# Substitutions in a minibinder against corrinoid adenosyltransferase

The target is a bacterial corrinoid adenosyltransferase.

Target sequence: MQIENPPTETSGYKPQGERRGLILINTGDGKGKSTAAFGLALRAHGRGKPVKIYQFMKVPSARFGEHRVFEQLGVPIEGLGDGFSWKSKDLEHSAQLARDGWEKAAATITAGEHFMVVLDEVTYPIRFGWIPLEAVLDTLRQRPPHVHVVLTGRNAPEELVALADTVTEMKLIKHHYEAGVPAQRGIED

Starting binder sequence: SKLTKEEYEEIEEEYPNMIGILLSIVKAARDEGDKELEKFAADFLFDVIDEYYEYLQYKAENQ

Modelled complex:
């Protein structure tokens, strides 16, 4: 069935496609990429939908706060190498932790038992070449049709952007550091 | 709430290790002439350094 004449904005267009799991990306240099993804996770959780969060390149201070809150709310969240993350300056060890974390996330997506899976800060290990981009693309293409996947991080690869259903670029327009206001706990970390 | 002793210890171990890893990535990208990766890794490195410095200020204020 074809849509011959899509309605104008003033007509209240009603998409007729079948509902399915979406690929959503938050990228760009501005603040809010992870926060917006966590907002989606909270909304889904509030609807009783199963959600799982995997964090990749997250600094310790942010990781502690986010883990504490999501664990209290009953939203499963895993950091890259829980109980171990940045314990070594060994580059290959860190790359292997990222690959191991990705393998867990990919298995969760493929199993189809979650409504939403969040891959927080995943663009960094992809860009570093630690996680093969083609493996990520293949997992997303082959995911069960009801599973939503949210990816965050700067510089999302063009191939990921092309595959995604919704991409939001967070642009840095103005930051309070320019006025000399320092970082504040609860705002930046 | 305040950081636990264990959280202080993890922060003090993890931030320098992250900095070392990111510095290694920046150096490798520079040596290979990969300007895009160099900038990407360097931008992340500076964010991590800024956050570690803020932690050190927090620690000093709470002694």
């Amino acid at each position: 069935m074809q849509i011959e004449n899509p309605p104008t904005e003033t007509s209240g267009y009603k998409p007729q496609g079948e509902r399915r799991g979406l690929i959503l990306i938050n990228t760009g240099d501005g603040k809010g990429k992870s926060t917006a993804a966590f907002g989606l996770a909270l909304r889904a959780h509030g609807r009783g939908k199963p959600v799982k969060i995997y964090q990749f390149m997250k600094v310790p201070s942010a990781r502690f706060g986010e883990h504490r809150v999501f664990e209290q709310l009953g939203v499963p969240i895993e950091g890259l190498g829980d109980g171990f993350s940045w314990k070594s300056k060994d580059l290959e060890h860190s790359a292997q932790l990222a690959r191991d974390g990705w393998e867990k996330a990919a298995a969760t997506i493929t199993a189809g038992e979650h409504f939403m899976v969040v891959l927080d800060e995943v663009t960094y290990p992809i860009r570093f070449g630690w996680i093969p981009l083609e493996a990520v693309l293949d997992t997303l293409r082959q995911r069960p049709p009801h599973v939503h996947v949210v990816l965050t991080g700067r510089n999302a690869p063009e191939e990921l952007v092309a595959l995604a259903d919704t991409v939001t670029e967070m642009k840095l327009i103005k930051h309070h550091y320019e006025a000399g206001v320092p970082a504040q706990r609860g705002i930046e970390d | 709430s305040k950081l636990t002793k264990e959280e202080y210890e993890e922060i003090e171990e993890e931030y320098p290790n992250m900095i070392g890893i990111l510095l290694s990535i920046v150096k490798a990208a520079r040596d290979e002439g990969d300007k895009e990766l160099e900038k990407f890794a360097a931008d992340f490195l500076f964010d991590v350094i800024d956050e570690y410095y803020e932690y050190l200020q927090y620690k000093a204020e709470n002694q």

All structures and changes in binding described here are computational predictions, not experimental observations.

1. The variant combining L3Y, I11Y, M18Y and V48K is predicted to diminish binding sharply relative to the starting design, which remains the reference. Beforehand, binder Ile11 rests on target Phe64 and binder Met18 lies against target Val59 and Trp86, while the other substituted residues only graze the target. The variant cannot be placed reliably, so its contacts are unknown. Tyrosine may be too bulky for these sites on the binder's first helix, but no single substitution can be blamed.

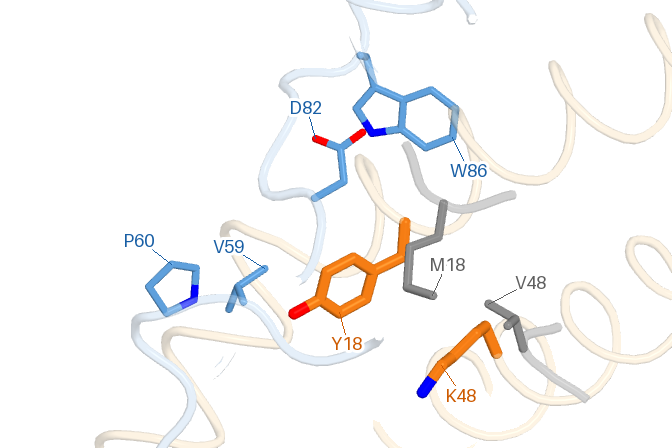
M18Y and V48K are shown with old side chains in gray, new ones in orange, and target Val59, Pro60, Asp82 and Trp86 in blue. Only one of the repeated predictions is pictured each time, with dashes for its possible hydrogen bonds; only those that persist from model to model count as bonds in the text.

2. Together, E14A, M18K, S24Q and Y55F are predicted to boost binding. Binder position 14 gives up a salt bridge to target Arg63 and a hydrogen bond to Ser85, and as alanine it nestles against target Val59, Pro60 and Trp86. Binder Lys18 loses methionine's contact with target Val59 but stays against Trp86 and hydrogen-bonds to the Met57 backbone. Binder Gln24 reaches target Leu91 and bonds to the Lys89 backbone, where serine had no lasting contact; position 55 has none before or after. The new backbone bonds plausibly anchor the target's loops, although their effect is not isolated. This variant becomes the reference.

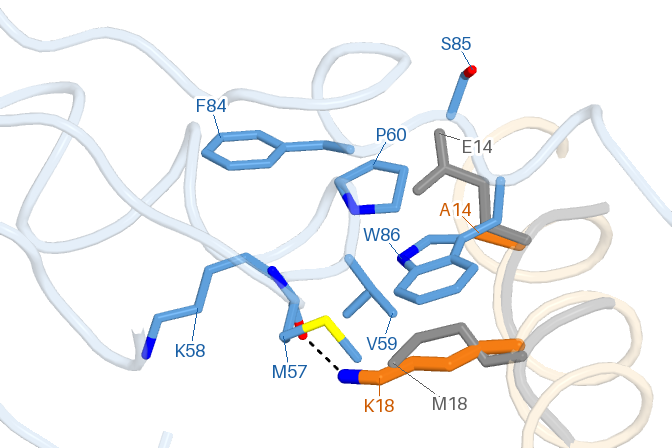
E14A and M18K are shown with target Met57, Val59, Pro60, Ser85 and Trp86.

3. The set E10L, I11V, A14L and K18L is computed to be strongly unfavorable and is not kept. In the reference, binder Glu10 pairs with target Arg63, binder Ile11 and Ala14 lie against target Pro60, and binder Lys18 bonds to the target Met57 backbone. No dependable complex emerges for the variant. Leucine side chains can form neither salt bridges nor hydrogen bonds, which may account for part of the decline.

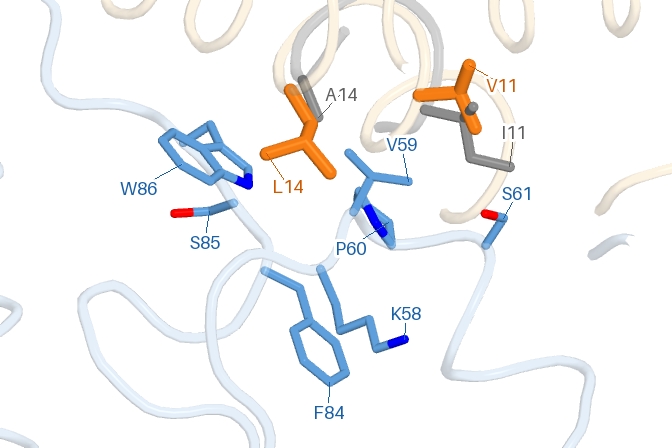
A14L and I11V are overlaid on the reference pose beside target Val59, Pro60, Ser61 and Trp86.

4. Introducing N17I, I21F, Q24W and E54I is predicted to diminish binding greatly, so the reference stands. Binder Asn17, Ile21 and Gln24 originally line the target segment from Trp86 to Leu91, and binder Glu54 touches target Ala183. The variant's position on the target is uncertain. Removing the amides that bond to the target backbone, while adding large rings nearby, probably spoils the fit to this segment.

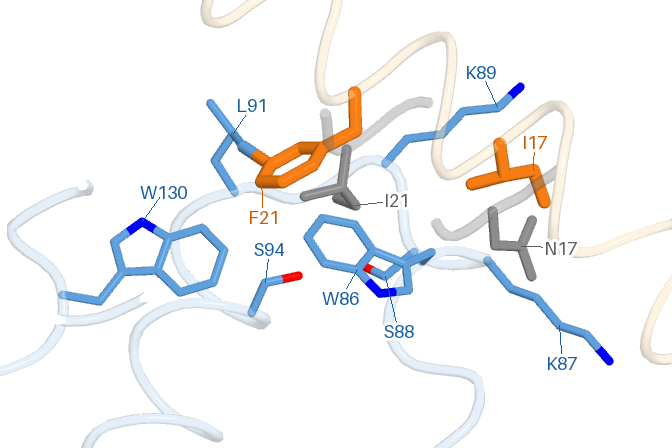
I21F and N17I appear with target Trp86, Lys89, Leu91 and Trp130.

5. The single substitution I21V is computed to be favorable. Binder Val21 retains isoleucine's contacts with target Trp86, Lys89, Leu91, Ser94 and Trp130, dropping only Asp90. Nearby, binder Asn17 gains contact with target Ser88 and a hydrogen bond to Lys89. A branched hydrophobic side chain with one carbon fewer may let the target loop settle closer to the helix. I21V is carried into the new reference.

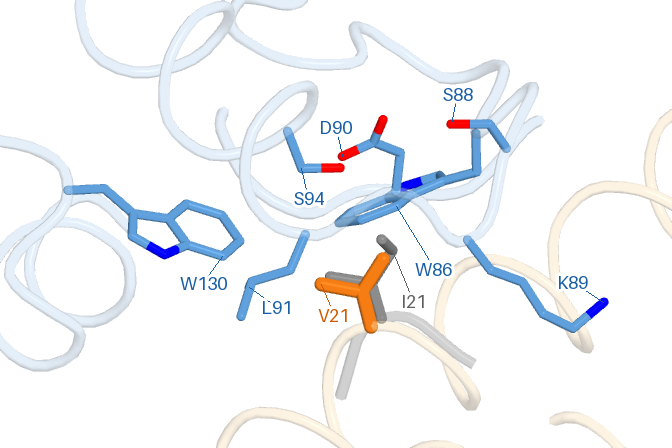
I21V is shown among target Trp86, Lys89, Asp90, Leu91, Ser94 and Trp130.

6. On its own, F40N is predicted to diminish binding severely and is discarded. Phe40, on the binder's second helix, lies among target Tyr124, Arg127, Phe128, Arg154 and Asn155. Asparagine reaches only target Asn155, to which it hydrogen-bonds. Elsewhere, binder Asp43 meets target Arg154 and binder Val21 loses target Leu91. The polar bond appears to be a poor exchange for a ring that covers both aromatic neighbors and arginine side chains.

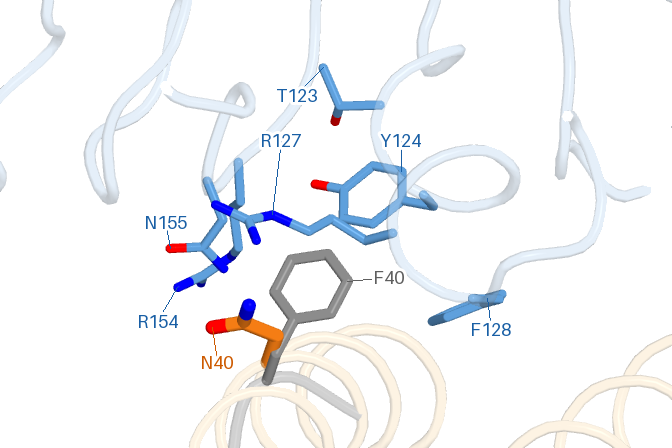
F40N is shown with target Tyr124, Arg127, Phe128, Arg154 and Asn155.

7. A variant with A14L, Y15F, Q24E and F44L is computed to be highly unfavorable, leaving the reference unchanged. Binder Leu14 adds contact with target Lys87, and the binder's ring at position 15 shifts from target Val59 to Pro60. Binder Glu24, lacking glutamine's hydrogen-bond donor, loses the target Lys89 backbone and only brushes Leu91. Binder Leu44 keeps target Tyr124 but no longer reaches Met57 or Phe128. The losses at positions 24 and 44 are plausible causes, though neither is tested alone.

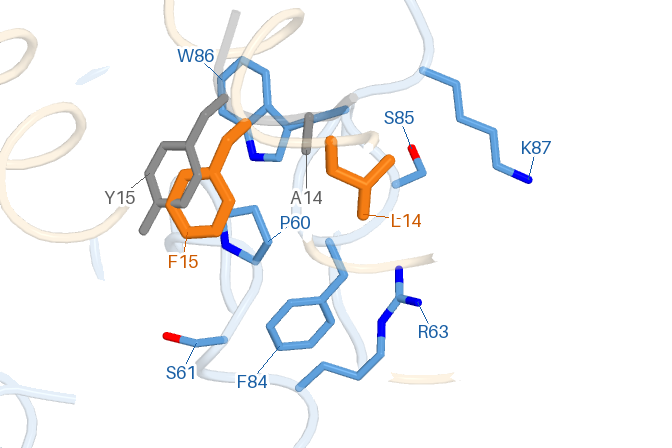
A14L and Y15F appear beside target Pro60, Ser61, Trp86 and Lys87.

8. With Y15S, I25V, F40W and D47E, binding is predicted to diminish steeply, and the reference is retained. There, binder Tyr15 touches target Val59, binder Ile25 meets target Leu91, Phe128 and Trp130, and binder Phe40 and Asp47 both engage target Arg154. The variant yields no trustworthy arrangement to compare. Smaller side chains at positions 15 and 25 may leave gaps, while tryptophan may overfill the site at 40.

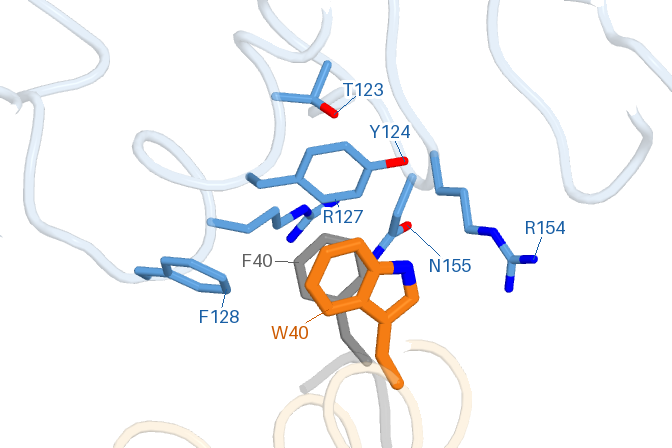
F40W is drawn among target Tyr124, Arg127, Phe128 and Arg154.

9. The combination of A14L, G20H, V21K and E54H is computed to be very unfavorable and is set aside. Binder Lys21 forms a salt bridge with target Asp82 and hydrogen bonds to Ser94 and the Ser88 backbone, but loses valine's contact with Trp130. Binder Leu14, His20 and His54 also gain contacts, including target Lys87, Lys89 and Asp189, respectively. These gains do not explain the outcome. Possible costs are the partial burial of lysine's charge and the loss of the salt bridge between binder Glu10 and target Arg63.

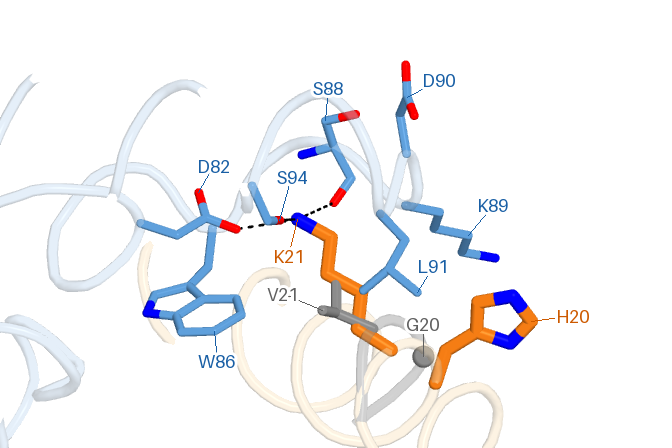
V21K and G20H are shown with target Asp82, Trp86, Ser88, Lys89 and Ser94.

10. Making E7M, N17W, F40N and E54V together is predicted to diminish binding greatly, and none is adopted. In the reference, binder Glu7 and Glu54 touch target Phe64 and Ala183, respectively, and binder Asn17 bonds to the loop around target Trp86. The new contacts cannot be assigned with confidence. F40N is already strongly unfavorable alone in the predictions, so the other substitutions cannot be judged individually.

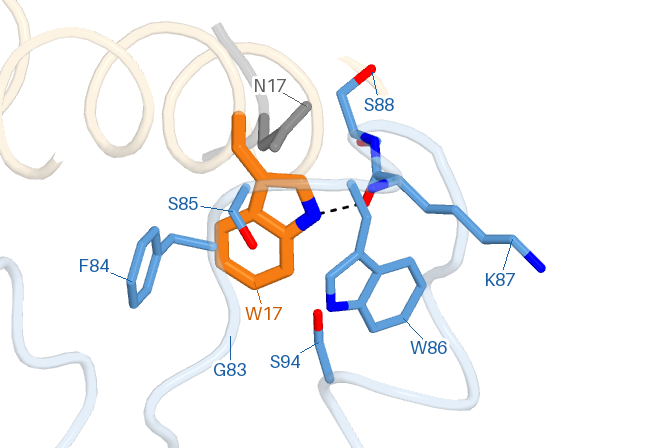
N17W appears alongside target Phe84, Ser85, Trp86, Lys87 and Ser88.

11. The substitutions E13Y, N17H, A41I and F44Y are jointly computed to be strongly unfavorable, and the reference holds. Binder Glu13 and Ala41 scarcely reach the target, whereas binder Asn17 bonds to the backbone of target Trp86 and Lys87, and binder Phe44 sits against target Met57, Tyr124 and Phe128. No reliable binding mode is found for the variant. Every replacement is larger than the original, so crowding is one possible explanation.

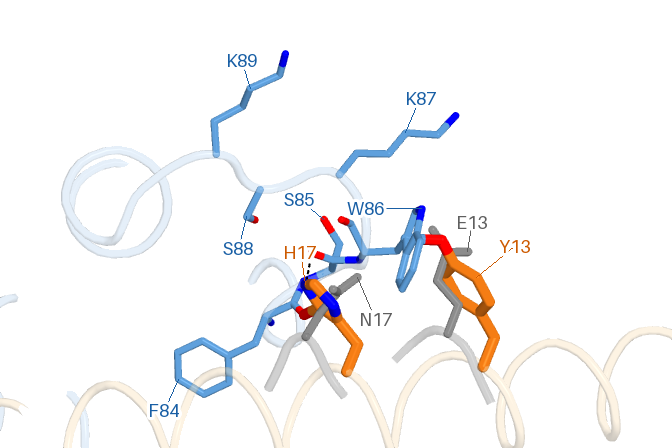
N17H and E13Y are drawn with target Trp86, Lys87, Ser88 and Lys89.

12. The variant carrying E10P, I25L, F40I and Y58H is predicted to leave binding essentially unchanged and does not replace the reference. Binder Pro10 keeps target Pro60 but loses the Arg63 salt bridge, and binder Leu25 keeps target Leu91 and Phe128 but not Trp130. Binder Ile40 retains only target Arg127 and Asn155. In return, binder His58 settles against target Arg185, and binder Gln24 adds a bond to the target Leu91 backbone. The contrast with F40N suggests that position 40 can accept a nonaromatic hydrophobic residue, although the other changes may offset a cost.

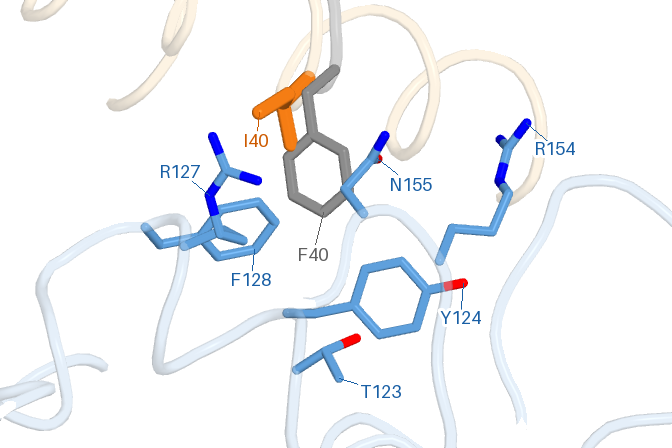
F40I is shown beside target Tyr124, Arg127, Phe128 and Asn155.

13. N17H alone is predicted to diminish binding sharply and is not retained. Binder His17 still bonds to the backbone of target Trp86 and lies against Trp86 and Lys87. However, it loses asparagine's hydrogen bonds to target Lys89 and the Lys87 backbone, along with the Ser88 contact. Binder Ala14 and Val21 also part from target Trp86 and Lys89, respectively. The compact amide seems to match this loop in a way that a larger ring, even a polar one, does not.

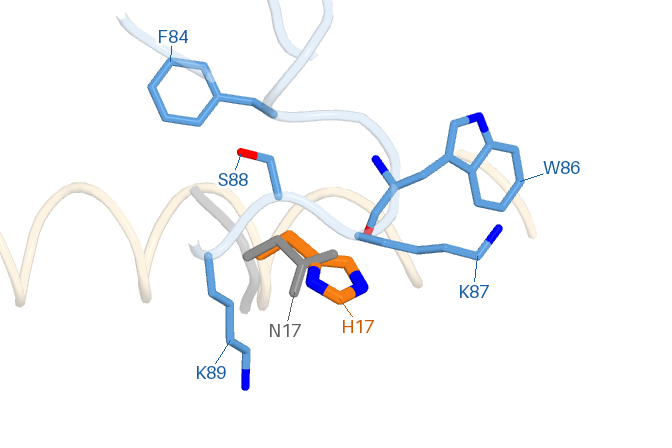
N17H is shown with target Phe84, Trp86, Lys87, Ser88 and Lys89.

14. Combining E10S, Q24N, I25S and A41G is computed to be highly unfavorable, so the reference stays. Binder Ser10 loses target Pro60 and Arg63, and binder Ser25 keeps target Phe128 but not Leu91 or Trp130. Binder Asn24 preserves glutamine's contacts, and position 41 remains marginal. Binder Ala14 also separates from target Pro60 and Trp86. Because variant 12 tolerates losing the Arg63 salt bridge, reduced hydrophobic packing is the likelier cause.

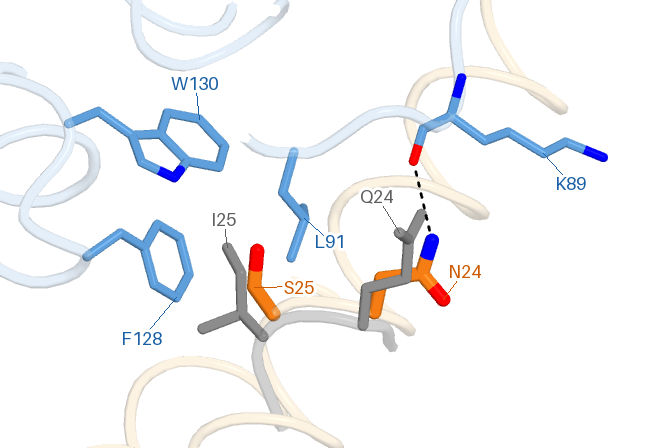
I25S and Q24N appear with target Lys89, Leu91, Phe128 and Trp130.

15. The lone substitution E13F is predicted to diminish binding and is not kept. Binder Glu13 only skims target Trp86 and Lys87, and phenylalanine likewise makes just a glancing contact with Trp86. Elsewhere, binder Ile11 gains target Phe64 while binder Val21 loses target Leu91. These small shifts do not clearly explain the result.

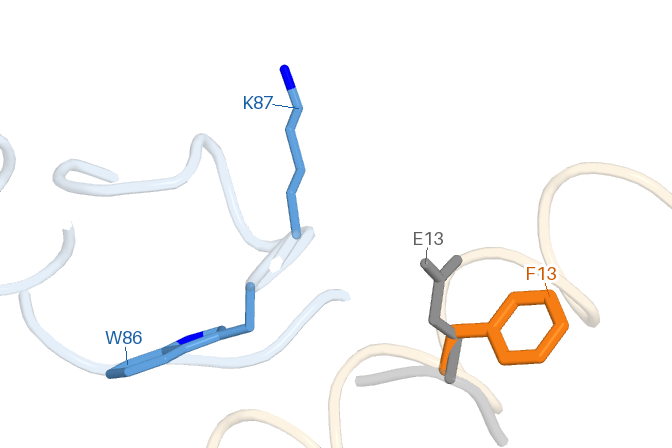
E13F is drawn next to target Trp86 and Lys87.

The best design overall is variant 5, which carries E14A, M18K, I21V, S24Q and Y55F. It is predicted to bind far better than the starting design, and its interface is modelled with confidence.

Final binder sequence: SKLTKEEYEEIEEAYPNKIGVLLQIVKAARDEGDKELEKFAADFLFDVIDEYYEFLQYKAENQ

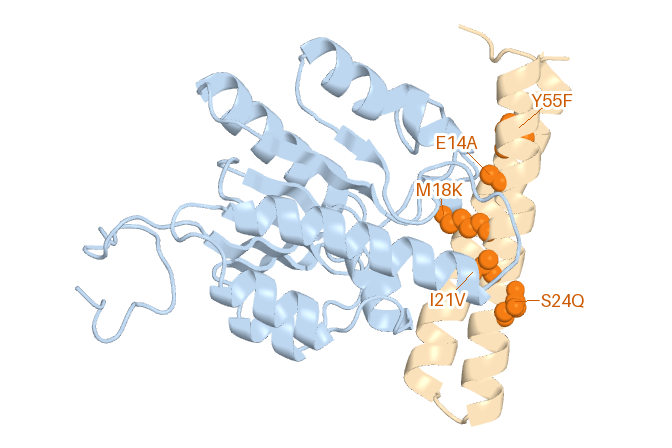
The whole final complex is shown with the target in pale blue, the binder in pale orange, and side chains that differ from the start as orange spheres.

The predictions favor a binder whose first helix combines compact packing with hydrogen bonds to the backbone of the target's loops. The clearest evidence is for asparagine at binder position 17, facing target Trp86 through Lys89, and for a small hydrophobic valine at position 21, among target Trp86, Leu91 and Trp130. Binder Ala14, Lys18 and Gln24 are supported only as part of a group: alanine fits against target Pro60 and Trp86, while lysine and glutamine donate hydrogen bonds to the backbone of target Met57 and Lys89.

Around target Tyr124 and Phe128, the predictions favor hydrophobic side chains at binder positions 22, 25, 40 and 44. Binder Phe40 has the most direct support, although isoleucine there and leucine at 25 are tolerated in one combination. Binder Glu36 and Asp47 border this patch with salt bridges to target Arg127 and Arg154, whose value is not tested separately.

The predictions argue against asparagine at binder position 40, histidine at 17 and phenylalanine at the peripheral position 13. Less directly, combined variants caution against leucine at 14, other bulky residues at 17, large or charged residues at 21, and serine at 25. Extra polar contacts do not by themselves ensure better predicted binding, particularly where they replace well-fitted hydrophobic packing.